A binder to this site on the DUF7768 domain-containing protein from Actinobacteria bacterium ADurb.Bin444 faces a mixed chemical problem: charged helices lie beside a short, largely hydrophobic strand and loops bearing acidic side chains. Computation, not experiment, supplied every structure and every effect on binding described here.

Target sequence: MKLIYTAGPYRAATPYDVRRNIERARDVAAALWRMGWAVVCPHANSAHLDGVVPEERFLEGDLEMLRRCDALVLIPGWHVSEGSRAEKAEAERHGIPVYVWPHDGAVLAGEVGATP

Starting antibody Fv: VH: QVQLQHSGGGLEQPGGSLRISCAASGFTFRRGRMSWVRQAPGKGLQWVSTIFGREENIHYADSVRGRFTVSRDTSKNMVYLQMNSLRVEDTALYYCVKVYKEEEFWGQGTLVTVSS VL: DIQMTQSPATLSVSPGETVTLSCRASQSVRYYLAWYRHKAGQAPMILVSGTSNRASGAPARFSGSGYGTEFTLTITSLQSEDFAVYYCLQYYDFTFTFGQGTKVEVK

Co-folded model of the target and the binder:
Amino acid sequence: MKLIYTAGPYRAATPYDVRRNIERARDVAAALWRMGWAVVCPHANSAHLDGVVPEERFLEGDLEMLRRCDALVLIPGWHVSEGSRAEKAEAERHGIPVYVWPHDGAVLAGEVGATP
Amino acid sequence: QVQLQHSGGGLEQPGGSLRISCAASGFTFRRGRMSWVRQAPGKGLQWVSTIFGREENIHYADSVRGRFTVSRDTSKNMVYLQMNSLRVEDTALYYCVKVYKEEEFWGQGTLVTVSS
Amino acid sequence: DIQMTQSPATLSVSPGETVTLSCRASQSVRYYLAWYRHKAGQAPMILVSGTSNRASGAPARFSGSGYGTEFTLTITSLQSEDFAVYYCLQYYDFTFTFGQGTKVEVK
């Protein structure tokens, strides 16, 4: 089973827009699960754990999870997100292939053999 | 299983052009980090260029920038190094290198000789 | 570009010895540092990535350490195949740079 990391904007000016960012990431994750990927979605993973440790510990943990993934997919808005750009660079340094959603959707389906 | 196979190479005059290529097979993903590394006779290893994903994400050593161009044909799992405005100091054994997480694979190299 | 300086340039040792090779970066590369062994007539072989993560297929006698600008590769119980040239590579900055190499030769 192949593991993919979703990277996209999280922080925003309002709680409404933060929730919108989380929802977009979850929608991409759902599509990837349907294809046959196992999905690490940090937007969903740490949302229930705010305050358990300092924020930098979550950031370090997210990069550790990324390094253990087989691929990274960038969600719309990634290029203006400092976190997403850092995740892209980390994937690149570790030779983890980087995809762009939704443009690479068909390629991603092909990578896991999402056909009958 | 995993294989990097070089082709191209040979003798060229200063100011001339040459294209070398590297075919990757046995890898799970058709995309990811590929590098060109060279070694001139009696010298150490020198990084030449890296392509990370799509062709627009490419980096070059200063010594080759503007003269060398990397391209990729993902459908054929091929990476190319187009070498223009060749100089005597470009004489080297050229390796292609594929990196995926903690795994790294090197081709056996192809010799490029630039002499009058 | 980040300059990588290796020391010593040449090391003459006997089989079975433990050796330590050094690599210095002109500015911090954090832990994005790799070590390679290059034997004549063969492609280079990665030994360590991320400063201390031994690469798949690298013998257990190789270990790396360091952070920022100072890095070491230690080879315990040196074997005949370890007489080769060793390179460090920084991949923090995407203009990757190798050190000039350390030659390990038999005394």

Numbering runs sequentially along each chain, not by an antibody scheme. Antibody residues are marked heavy or light, and unmarked residues belong to the target.

Round 1 introduced heavy G32R, R54S and Y100F, and the predicted interaction was reinforced. In CDR-H2, heavy S54 traded the arginine's bonds to H103 and D104 for a hydrogen bond to E92 and contact with V98, while neighbouring heavy G53 gained a backbone hydrogen bond to V98. In CDR-H3, heavy F100 lost the tyrosine's hydrogen bonds to D70 but still lay against P97. Heavy R32, in CDR-H1, only grazed G95. Closer pairing with the strand may have helped, though no substitution was isolated. All three were carried forward.

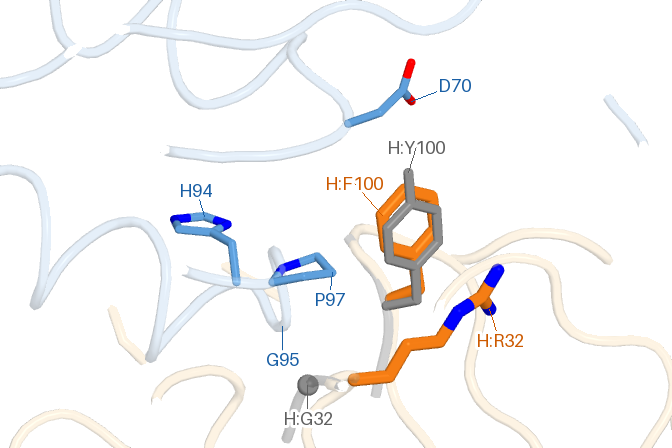
Heavy Y100F and G32R near D70, G95 and P97, with old side chains gray, new ones orange and target residues blue. Each close-up shows one of several predicted models, with close polar atoms joined by dashes; the text goes by what most predictions agree on, which may be fewer bonds.

In round 2, the heavy R31G and V99K variant gained predicted strength over the running best. Heavy position 31 gave up its salt bridge with D104 and contact with Y99, and glycine now bonded to V98 backbone to backbone. The pose shifted, bringing heavy R30 to Y99 and H103 and drawing heavy F29 off the target. Heavy K99, like the valine, made only glancing contact. Glycine plausibly let CDR-H1 settle against the strand. Both substitutions were kept.

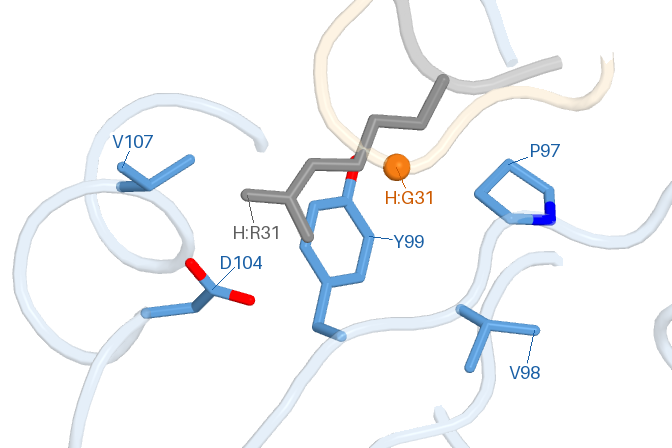
Heavy R31G beside V98, Y99 and D104.

Round 3 tested heavy G31L and G53A, and predicted affinity was severely compromised. Heavy L31 rested on Y99 but lost the backbone bond to V98, and heavy A53 met P97 where glycine had skimmed V98. Heavy R30 lost its hydrogen bonds to Y99 and H103. The added bulk may have held the loops off the strand, and the pair was dropped.

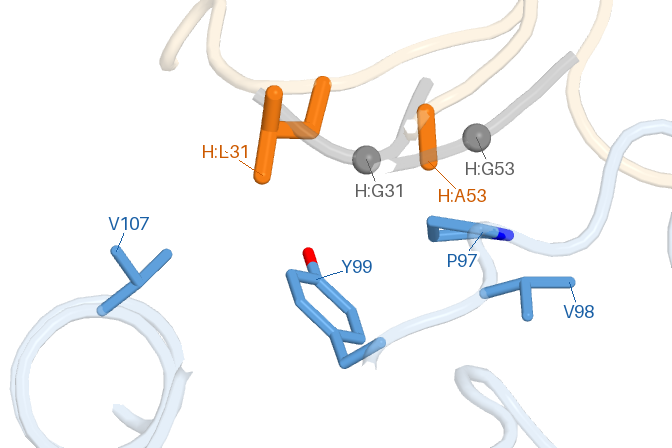
Heavy G31L and G53A near P97, V98 and Y99.

What heavy G31Y, F52R and K101H did in round 4 was reduce predicted binding sharply. The variant could not be placed reliably, so its contacts offered no explanation. The replaced residues had supplied the backbone bond to V98, an aromatic contact with E92, and the lysine's hydrogen bonds to the backbone of R67, R68 and C69. None of the substitutions was retained.

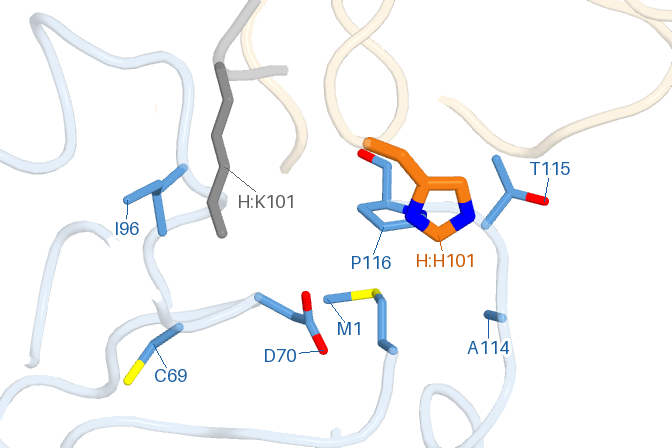
Heavy K101H near C69, D70 and I96, with the variant laid onto the earlier design's pose.

In round 5, the variant with heavy R30Y, heavy R33S and light Y91F seemed, in the model, to bind far less strongly than the running best. Heavy R33 had bonded to the backbone of E92 and R93, light Y91 had held R93, and heavy R30 had paired with D104. The antibody moved, leaving heavy Y30 at P15, heavy S33 at E55 and E56, and light F91 at E56 and E60. Serine was probably too short to replace arginine at the helix end. The set was discarded.

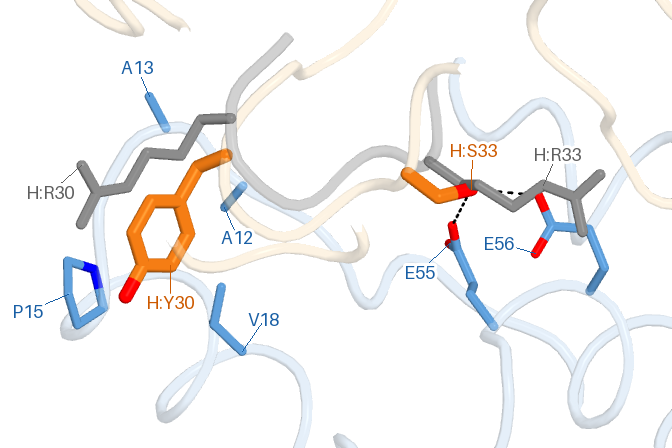
Heavy R30Y and R33S near P15, E55 and E56, with the old binder laid onto the new pose.

Due to heavy G26P, F29V and R30Y in round 6, the modelled interaction was reinforced. Heavy Y30 replaced the salt bridge to D104 with a hydrogen bond and laid its ring against Y99 and V107, chemistry suited to a partly hydrophobic patch. Heavy P26 exchanged a backbone hydrogen bond to T115 for packing, and heavy position 29 stayed out of steady contact. The tyrosine's success in this company suggested that round 5 had suffered from its other substitutions. This variant became the running best.

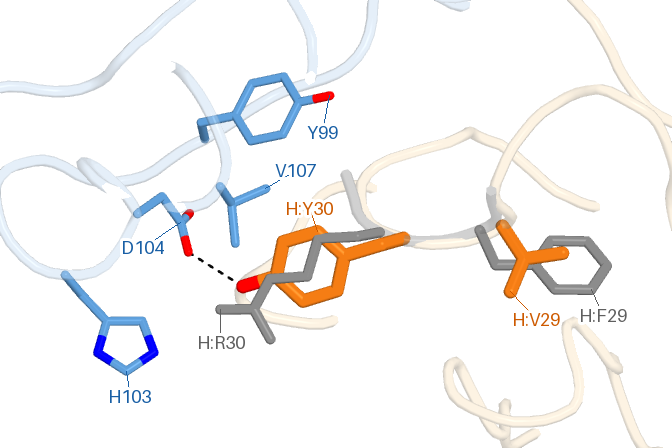
Heavy R30Y and F29V near Y99, D104 and V107.

Round 7's variant, with heavy R33S, heavy F52Y and light Y31S, lost much predicted strength against the running best. It adopted a different pose, with heavy S33 and Y52 near E55 rather than E92. Light S31 lacked the tyrosine's hydrogen bonds to R67 and E90. A second relocation with heavy R33S implicated the arginine as an anchor. The variant was set aside.

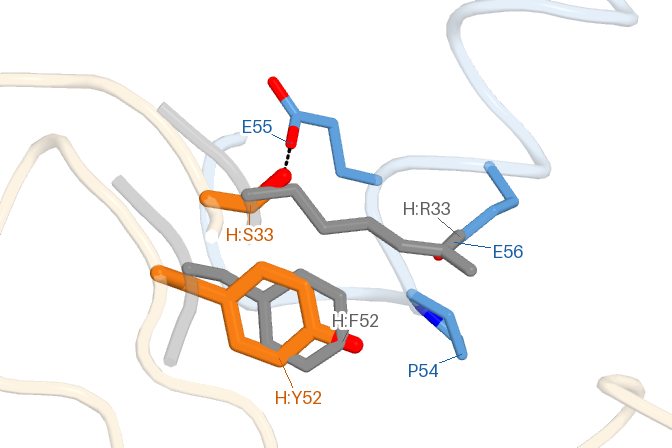
Heavy R33S and F52Y near P54 and E55, with the old binder laid onto the new pose.

Round 8 combined heavy P26Y, light Y31H and light Y91N, and predicted affinity was essentially unaltered. Heavy Y26 reached T115 through its backbone, light N91 bonded to the backbone of R93 without the ring's packing, and light H31 let go of R67 and E90. These positions appeared tolerant, although new contacts, including light Y92 against R93, may have compensated. The running best stood.

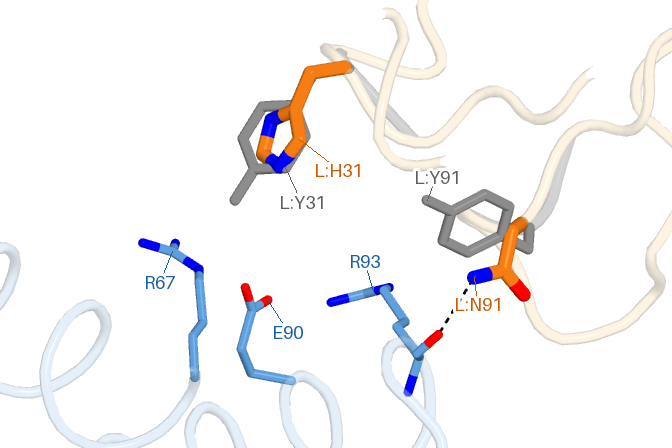
Light Y91N and Y31H near R67, E90 and R93.

In round 9, the reversions heavy R32G and K99V greatly reduced computed binding. By now heavy R32 lay along P97, formed a salt bridge with E111, and hydrogen-bonded to Y99 and the backbone of T115 and P116. Glycine could only brush the surface, the pose shifted, and heavy G31 lost its bond to V98. Heavy position 99 had little contact either way, so losing the arginine was the likelier cause. Neither reversion was kept.

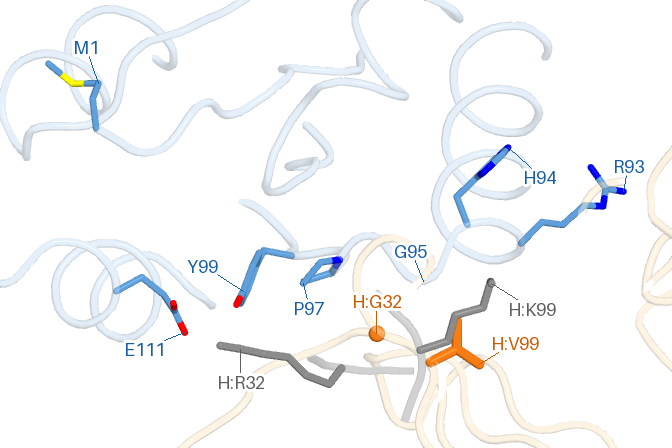
Heavy R32G and K99V near G95, P97, Y99 and E111.

Round 10's variant, carrying heavy R33S, heavy S54K and light F94Y, was predicted to bind much less strongly than the running best. Heavy S33 scarcely reached E92. Heavy K54 formed a salt bridge with D104 but lost the backbone bond to V98 and contact with Y99. Light Y94 hydrogen-bonded to E92 instead of covering A89, E92 and R93. The new polar contacts apparently could not repay the lost backbone bonds and packing, and the set was rejected.

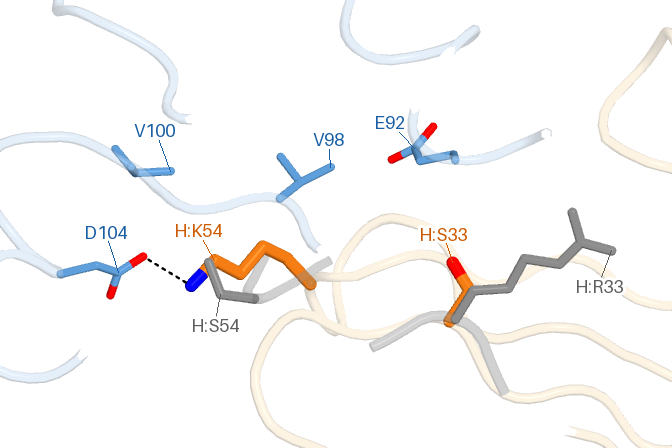
Heavy S54K and R33S near E92, V98 and D104, with the old binder laid onto the new pose.

Due to heavy K101Q, light Y32L and light F94I in round 11, the predicted interaction was badly undermined. No trustworthy pose emerged, leaving the cause uncertain. The substitutions removed the charge that paired with D70 and the rings that covered the helix from A89 to R93. They were not carried forward.

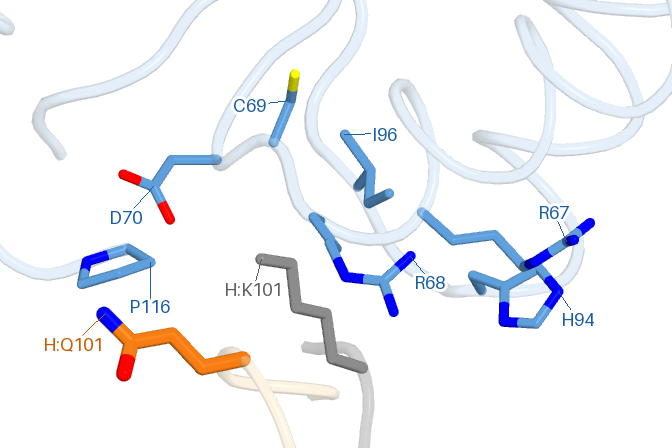
Heavy K101Q near C69, D70 and I96, with the variant laid onto the earlier design's pose.

In round 12, the variant with heavy T28Y, light Y32R and light Y92Q roughly kept the predicted strength of the running best. Light R32 turned the hydrogen bond to E90 into a salt bridge and still lay against R93, whose like charge may have offset the gain. Light Q92 kept the backbone bond to R93, which needs no particular side chain. Heavy Y28 met A114 where threonine had skimmed E111. The running best was retained.

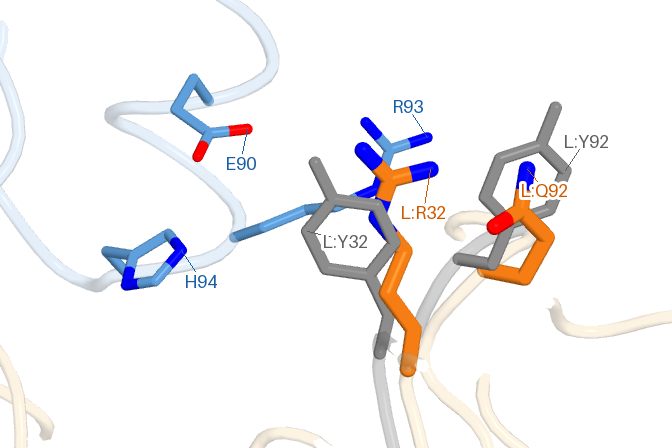
Light Y32R and Y92Q near E90 and R93.

Round 13 paired heavy K101Q with light F94V, and predicted affinity was strongly compromised. Heavy Q101 still bonded to the backbone of C69 and H94 and contacted I96, but being neutral it lost the salt bridge with D70. The smaller light V94 came away from A89, E92 and R93, and light Y91 lost its bond to R93. Either substitution could have been responsible, and both were dropped.

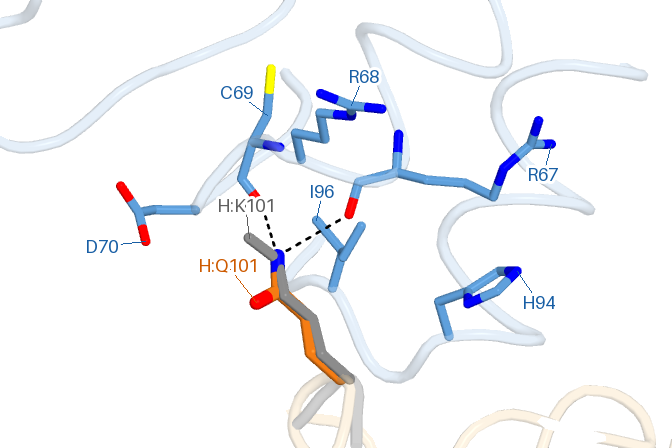
Heavy K101Q near C69, D70, H94 and I96.

What heavy R32S and G53L did in round 14 was cut modelled binding steeply. Heavy S32 merely grazed P97, forfeiting the arginine's polar network. Heavy L53 gained contact with V98 and V100, but heavy S54 lost its backbone bond to V98, suggesting that leucine crowded the strand. Neither was adopted.

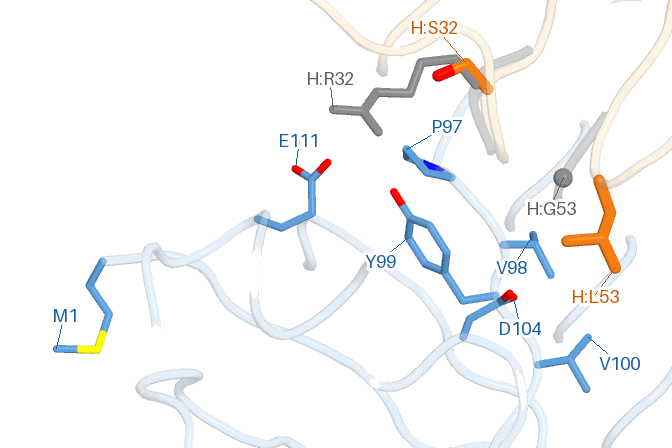
Heavy R32S and G53L near P97, V98, V100 and E111.

In round 15, the heavy F100Y and light Y32W variant seemed, by prediction, to bind about as strongly as the running best. Heavy Y100 kept P97 and P116 and regained a hydrogen bond to D70, while heavy K101 lost its salt bridge there. Light W32 extended its packing to H94 but lost the hydrogen bond to E90, as did light Y31. Gains and losses appeared to cancel, and the running best was unchanged.

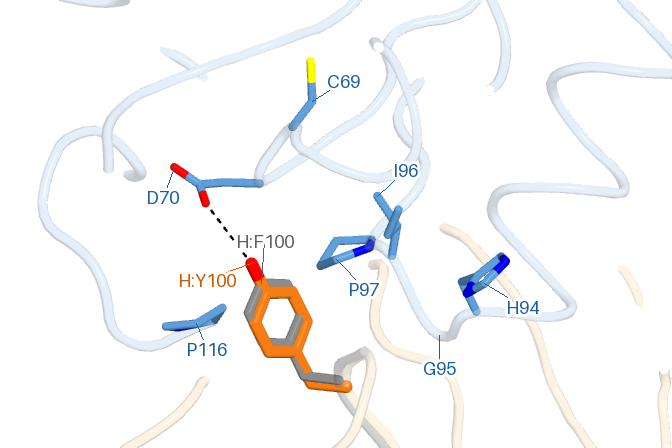
Heavy F100Y near D70, P97 and P116.

The best design overall came from round 6. It carried heavy G26P, F29V, R30Y, R31G, G32R, R54S, V99K and Y100F with the original light chain, and was predicted to bind far better than the start, through a confidently modelled interface.

Final design: VH: QVQLQHSGGGLEQPGGSLRISCAASPFTVYGRRMSWVRQAPGKGLQWVSTIFGSEENIHYADSVRGRFTVSRDTSKNMVYLQMNSLRVEDTALYYCVKKFKEEEFWGQGTLVTVSS VL: DIQMTQSPATLSVSPGETVTLSCRASQSVRYYLAWYRHKAGQAPMILVSGTSNRASGAPARFSGSGYGTEFTLTITSLQSEDFAVYYCLQYYDFTFTFGQGTKVEVK

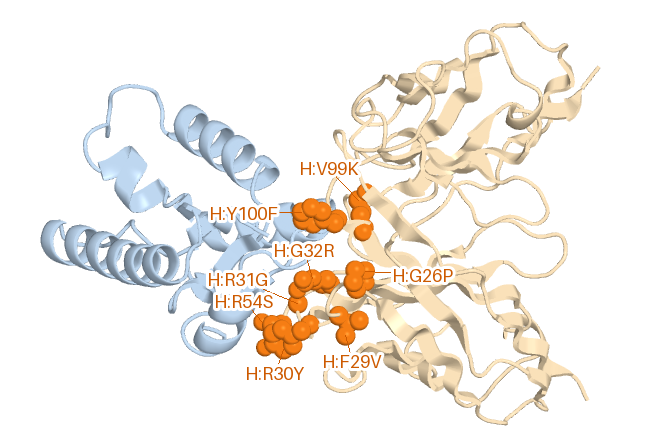
The final complex, target pale blue and binder pale orange, with side chains that differ from the start as orange spheres.

The predictions favored small residues facing the V98 strand, namely glycine at heavy 31 and 53 and serine at heavy 54, with heavy Y30 covering Y99 and V107 while bonding to D104. They also favored long, positive side chains that reach backbone oxygens and acids: heavy R32 at E111 and the C-terminus, heavy R33 at E92 and R93, and heavy K101 at C69 and D70. Aromatic rings suited heavy 100 over P97 and light 94 against the helix, whereas heavy 26 and 28 and light 31, 32, 91 and 92 accepted some variation. Although the substitutions were only tested in combination, the models argued against shortening those positive side chains or removing their charge, shrinking light F94, and adding bulk that costs the backbone bonds to V98.